# Fitting a helical minibinder to ClpS

A phenylalanine in the N-terminal tail stands out at this site, its ring met by several aliphatic side chains of the starting binder. It belongs to the target, the ATP-dependent Clp protease adapter protein ClpS from Spirochaetota. The binder, 85 residues in four helices, reaches both this tail and the folded body of the target.

Target sequence: MSFGFSNDFSYSNEEEIEIQEPSLYNVIMHNDDYTTMEFVIFILKEVYNKSEDEAKEIMINIHTKGSGVAGTYIYDIAKTKLDQTNKLSEKNTYPLLCTIEELK

Starting binder: MSELEREVRRLLRGMSPEQRRLLAMLIAYMDAYAAYTDDMDALDGNTIDMIEYARELLGDERARPLEEVIEAYREAIREERRRRQ

This is the structural model for those sequences.
């Protein structure tokens, strides 16, 4: 009974407003030998809105597992964050590779 | 029915079809994300991302009523999960 009004948003008497359940996508950061831990943590906090502790945990995963999930979003938001990450990496001359993968 | 639902319906009545369409998509996204994880800190971050996206598409003024509804919806999810504990 907690979210009775959610149907008011996702439904209309018109077919144009019927909303399909969106796919989610992961933004994946990949480890490399040049990008500093401090830069990765900075990006995760500034672009991906992670807390300090979350950013450190993700950084550890990237280092130890070769990659880590920076966040999970609908495609348009994932793409926006990827573009922001690439701009900051290029500005700071880091080769940080990020990719987008569909969740499922 | 609650004061929260009354306020949300008031905000919806003031929205253009464009605003309502975007809001419906963002609520569907919020529902999908909440089904994906029980982590409320992650959901809070997800809300920030939604608000930034709405502002980018609509501008700050037109996004404001959507932000209020999104915040109300996030709080409703938080309360629902707290009650189940």
């Amino acid at each position: 009974m907690s979210f009775g009004f959610s149907n008011d948003f996702s439904y209309s008497n018109e077919e144009e407003i019927e909303i399909q359940e969106p796919s989610l996508y992961n933004v994946i950061m990949h480890n490399d030998d040049y990008t500093t831990m401090e830069f990765v943590i900075f990006i995760l906090k500034e672009v991906y809105n992670k807390s300090e502790d979350e950013a450190k945990e993700i950084m550890i995963n990237i280092h130890t597992k070769g990659s880590g999930v920076a966040g999970t979003y609908i495609y348009d938001i994932a793409k926006t964050k990827l573009d922001q990450t690439n701009k900051l990496s290029e500005k700071n001359t880091y080769p940080l590779l990020c990719t987008i993968e569909e969740l499922k | 029915m609650s004061e929260l639902e009354r306020e949300v319906r008031r905000l919806l009545r003031g929205m253009s079809p464009e605003q309502r369409r975007l809001l419906a998509m963002l609520i569907a996204y919020m529902d999908a994300y909440a089904a994906y994880t029980d982590d409320m800190d992650a959901l809070d971050g997800n809300t920030i991302d939604m608000i930034e996206y709405a502002r980018e598409l609509l501008g700050d003024e037109r996004a404001r009523p959507l932000e209020e509804v999104i915040e109300a919806y996030r709080e409703a999810i938080r309360e629902e999960r707290r009650r189940r504990q």

Nothing was measured in the laboratory: all structures and outcomes are a model's predictions. Each round mutates the running best, which is the highest-ranked binder so far, and is judged against it.

## The tail and the neighbouring hydrophobic patch

Round 1 combines E5T, R9D, L12V and Y29L, and ranks far lower. No reliable complex is predicted. Originally, binder R9 forms a salt bridge with target D8, L12 touches target F9, and Y29 covers a patch made of target L24, Y73, I74 and I77. Charge reversal and smaller packing groups could both hurt, but their effects cannot be separated.

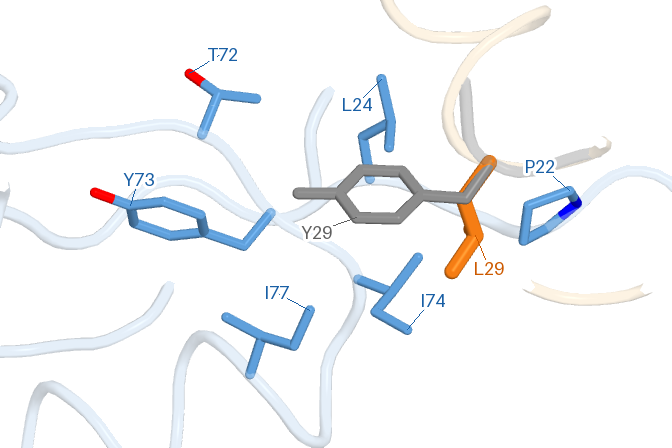
Y29L, superposed on the earlier pose near target L24, Y73, I74 and I77, with the old side chain gray, the new one orange and target residues blue. Here and below, any dashes link polar atoms that lie close in one sampled model; the discussion ignores those that don't recur across predictions.

In round 2, Y73H improves predicted binding and is carried forward. The tyrosine, on helix 4, rests against target F5 and S6; histidine instead meets target G4 and hydrogen-bonds to the F5 backbone, which a loop can leave available. Binder N46 also gains a hydrogen bond to the backbone of target T72 and contact with target Y73, so part of the benefit may be indirect.

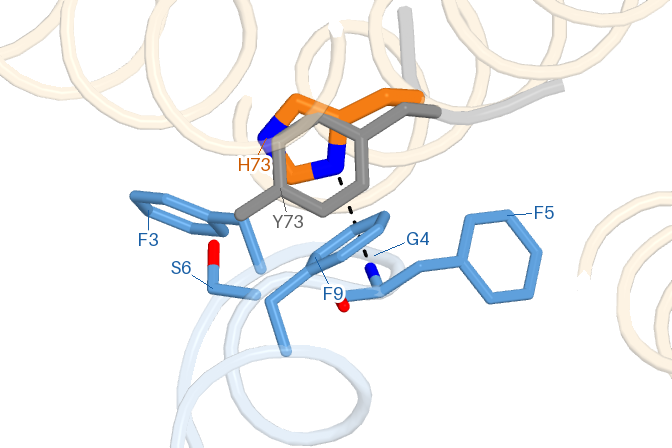
Y73H beside target G4, F5 and S6.

H73V, in round 3, comes out far behind in the prediction. Valine touches target F5, but its side chain cannot hydrogen-bond. The links from binder R9 to target D8 and binder N46 to target T72 also disappear, and new contacts with the tail's phenylalanines apparently do not compensate.

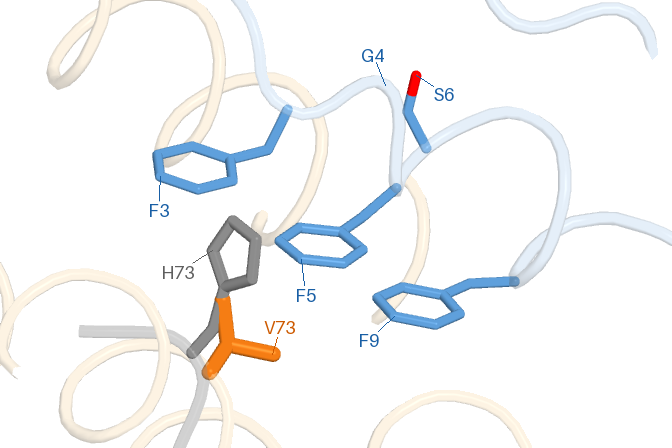
H73V beside target F3, G4 and F5.

Round 4 makes R20A, leaving predicted binding essentially unchanged. This helix 2 arginine only grazes target F9, and alanine is similarly marginal to target Y11 and I17. The salt bridge from binder R9 to target D8 is lost here too, suggesting that it is dispensable. The running best keeps R20.

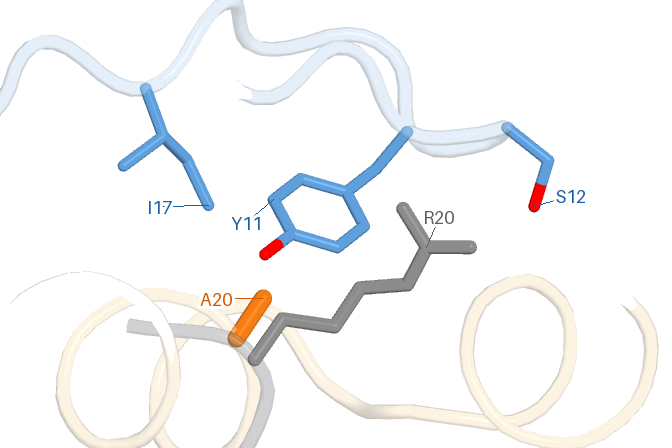
R20A near target Y11, S12 and I17.

## Helix 2 and its surroundings

With P17S, Y33H, D41P and I77V, round 5 ranks far lower. Beforehand, binder Y33 lies against target T72 and binder I77 against target F3, while the other two positions hardly engage. The variant cannot be placed with confidence. Proline may disturb helix 3 and the smaller side chains may loosen packing, but no single cause is isolated.

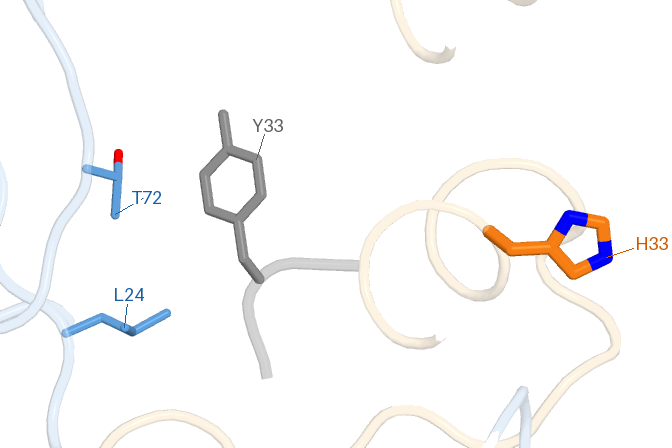
Y33H, superposed on the earlier pose near target L24 and T72.

P17K alone, in round 6, is predicted to stabilize the complex and joins the running best. Neither residue holds a lasting contact with the target, so direct contacts do not explain the gain. Replacing proline at the start of helix 2 may adjust how the tail is held: binder E5 gains hydrogen bonds to target S6, while binder L23 and A24 release target F9.

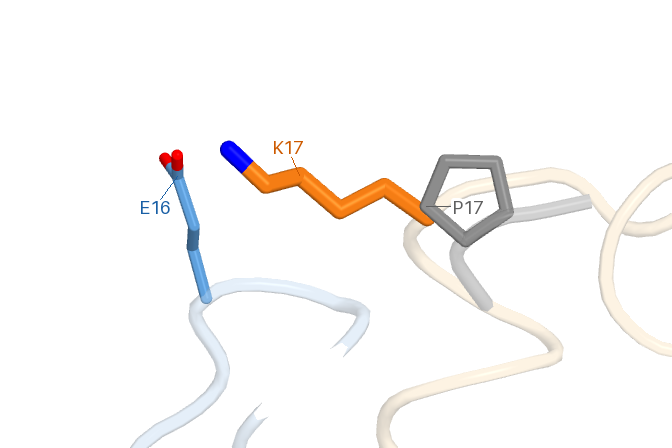
P17K with target E16.

Round 7 introduces R9L, V69L, H73Y and E80R, and predicted binding is greatly reduced. In the running best, R9 engages target D8 and F9, V69 touches target Y11, H73 now hydrogen-bonds to that same tyrosine, and E80 meets target F3. The binder shifts, and none of the replacements keeps a steady contact, which suggests a broad loss of grip on the tail.

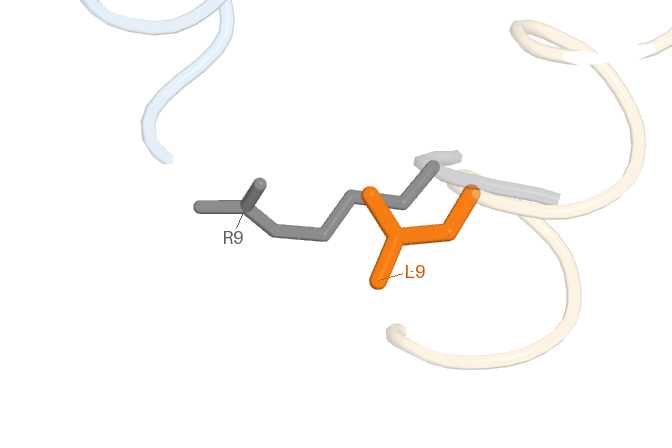
R9L, with the earlier binder superposed on the new pose and no target residue near enough to draw.

M30Q, in round 8, is predicted to destabilize the complex strongly. Neither side chain at this helix 2 position consistently reaches the target, yet binder N46 loses target T72 and Y73, and binder R83 loses target F3. Methionine may support the binder's own packing in a way that polar glutamine cannot.

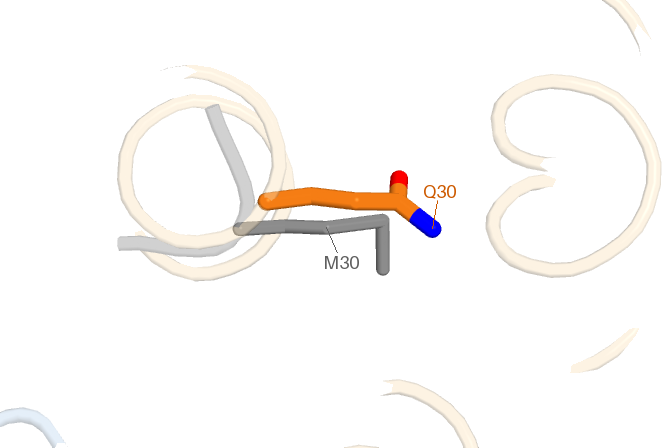
M30Q, with no target residue within drawing range.

Round 9 brings S16E, M25F, Y33F and Y36R, and comes out ahead in the prediction; all four are kept. On helix 2, F25 retains methionine's contact with target I74 and adds target P22, a plausible gain because aromatic rings stack well on proline. F33 still meets target T72 without the hydroxyl. R36 keeps target L103 but gives up T72, and binder loop position 16 stays out of contact. The credit belongs to the set.

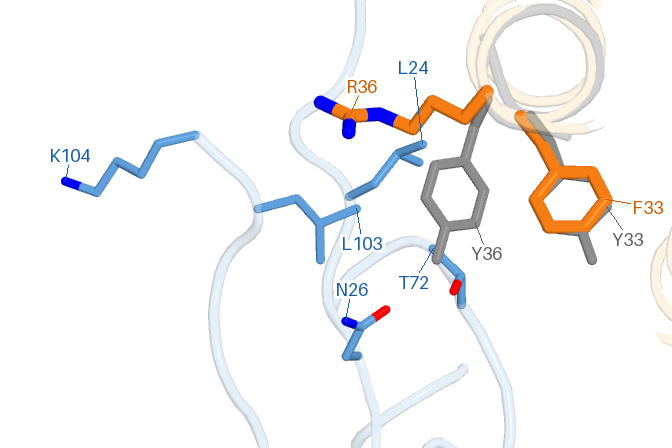
Y36R and Y33F near target L24, T72, L103 and K104.

## Polar contacts and aromatic packing across the site

E5Q ranks about the same in round 10 and is not adopted. On helix 1, glutamate hydrogen-bonds to target S6 and lies against target F5 and F9, whereas glutamine merely brushes F9. These tail contacts seem to contribute less than their appearance suggests.

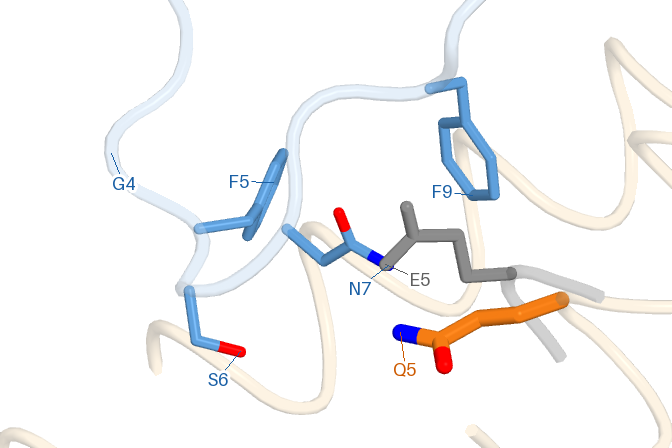
E5Q beside target F5, S6 and F9.

Predicted binding is sharply reduced in round 11, with F33T, D41N, D49F and R83S.

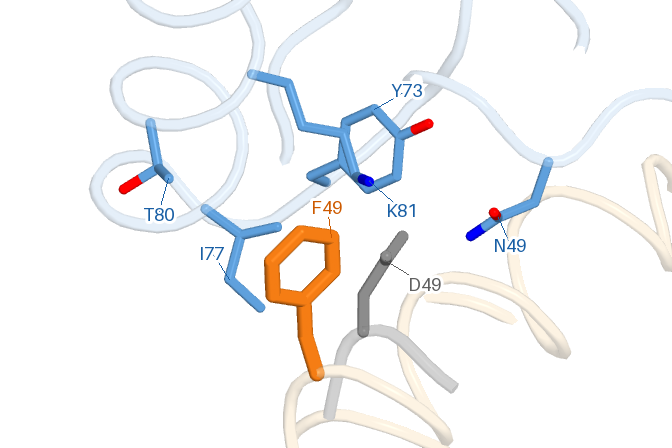
D49F near target N49, I77 and K81.

Round 12 tests S2A, E5W, K17M and Y29F, and ranks lower. F29 preserves the tyrosine's contacts with target L24, Y73 and I74 and adds P22. Along the tail, however, A2 loses serine's hydrogen bond to the target G4 backbone, W5 retains only target F5, and M17 drops a glancing contact with target E15. The pose shifts and binder I27 and V69 leave target Y11, so the tail is the likelier source of the decline.

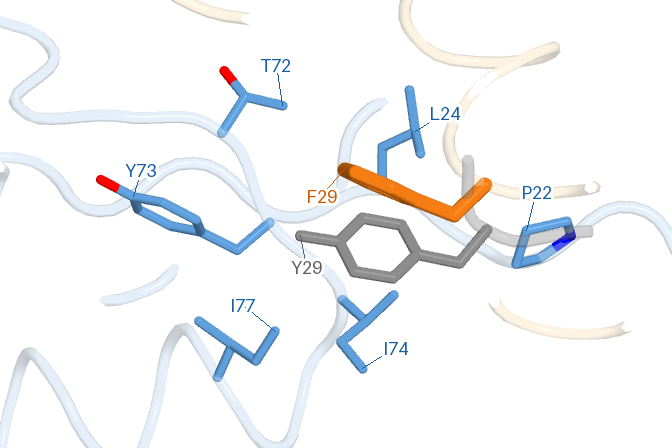
Y29F among target P22, L24, Y73 and I74.

L4F, F25W, I27Q and N46E put round 13 far behind in the prediction, with no dependable pose. The original residues touch target F5, the P22 and I74 pair, Y11, and the T72 and Y73 strand, respectively. Larger rings may crowd their partners, glutamine offers a more polar surface, and a charged glutamate side chain cannot donate a hydrogen bond as asparagine does. Any of these could contribute.

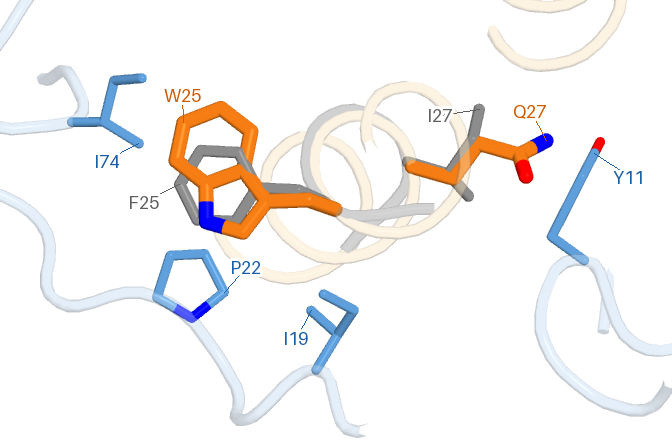
F25W and I27Q, superposed on the earlier pose near target Y11, I19, P22 and I74.

## The edges of the interface

In round 14, I48H reduces predicted binding. Isoleucine on helix 3 sits against target N49, which histidine scarcely reaches, and the adjacent binder D49 loses its packing against target K81. A branched aliphatic side chain may seat this part of the helix better.

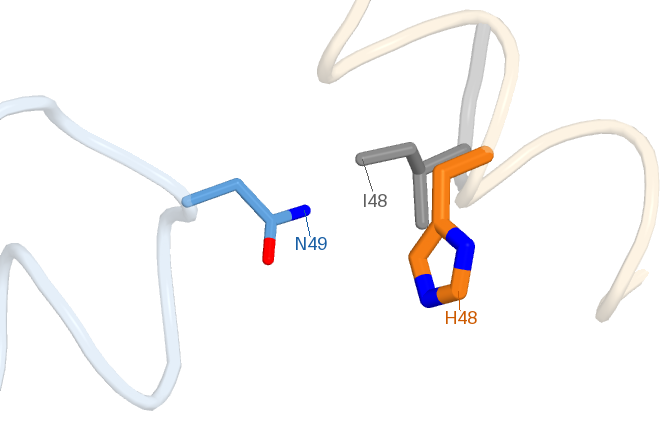
I48H beside target N49.

Round 15 combines R9Q, A32G, F33L and E79K, and is predicted to destabilize the complex. Q9 keeps target F9 but forfeits the salt bridge to target D8, while L33 still touches target T72. Binder positions 32 and 79 have little contact before or after. Glycine may weaken helix 2, although this round cannot assign the loss to any one mutation.

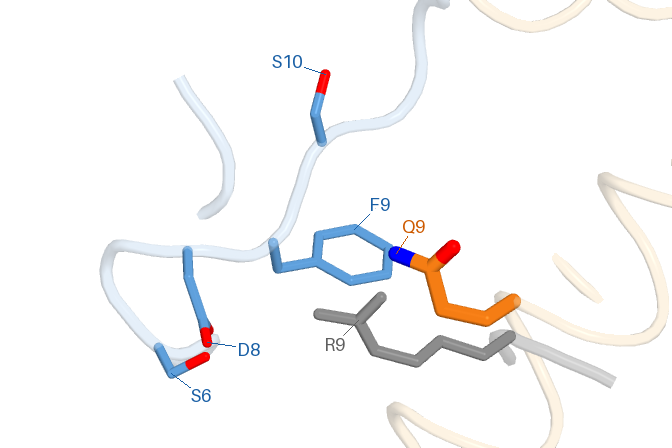
R9Q near target D8 and F9.

A32L, in round 16, leaves predicted binding about level and is not retained. Alanine only skims target E21 and L24, while leucine settles against target P22 and L24. Elsewhere, binder F33 loses target T72, and binder R20 and R21 lose packing on the tail, perhaps cancelling the added hydrophobic contact.

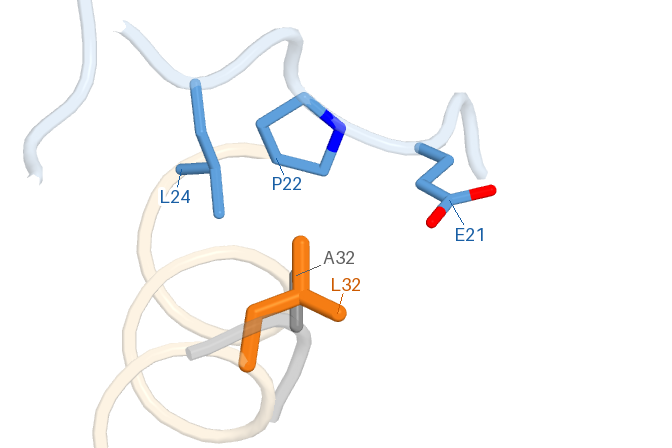
A32L beside target E21, P22 and L24.

## The whole interface

The best design is that of round 9, which ranks far above the start and carries S16E, P17K, M25F, Y33F, Y36R and Y73H.

Final binder: MSELEREVRRLLRGMEKEQRRLLAFLIAYMDAFAARTDDMDALDGNTIDMIEYARELLGDERARPLEEVIEAHREAIREERRRRQ

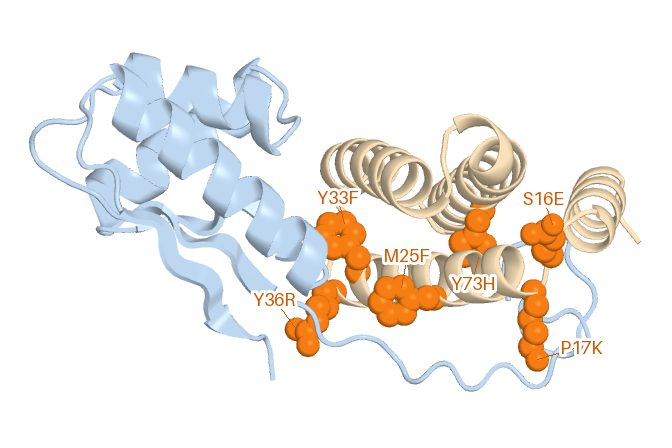
The final complex, with the target pale blue, the binder pale orange and side chains that differ from the start as orange spheres.

On the target's folded body, the predictions favor an aromatic face on binder helix 2, with F25, Y29 and F33 covering target P22, L24 and T72 to I74, though these positions were only varied in combination. Helix 3 supplies a hydrogen-bonding amide, N46, for the target T72 backbone; an aliphatic I48 for target N49; an acidic D49 for target N49 and K81; and Y53 for target D76.

Along the tail, the favored design places aliphatic L4, V8, L12, I27 and V69 against target F5, F9 and Y11. Histidine is preferred to tyrosine or valine at binder position 73, and lysine to proline at 17, whereas E5Q, R20A and A32L make little difference. The predictions argue against glutamine at binder position 30 and histidine at 48 and, less certainly, against shrinking the helix 2 aromatics or introducing proline or glycine into the helices.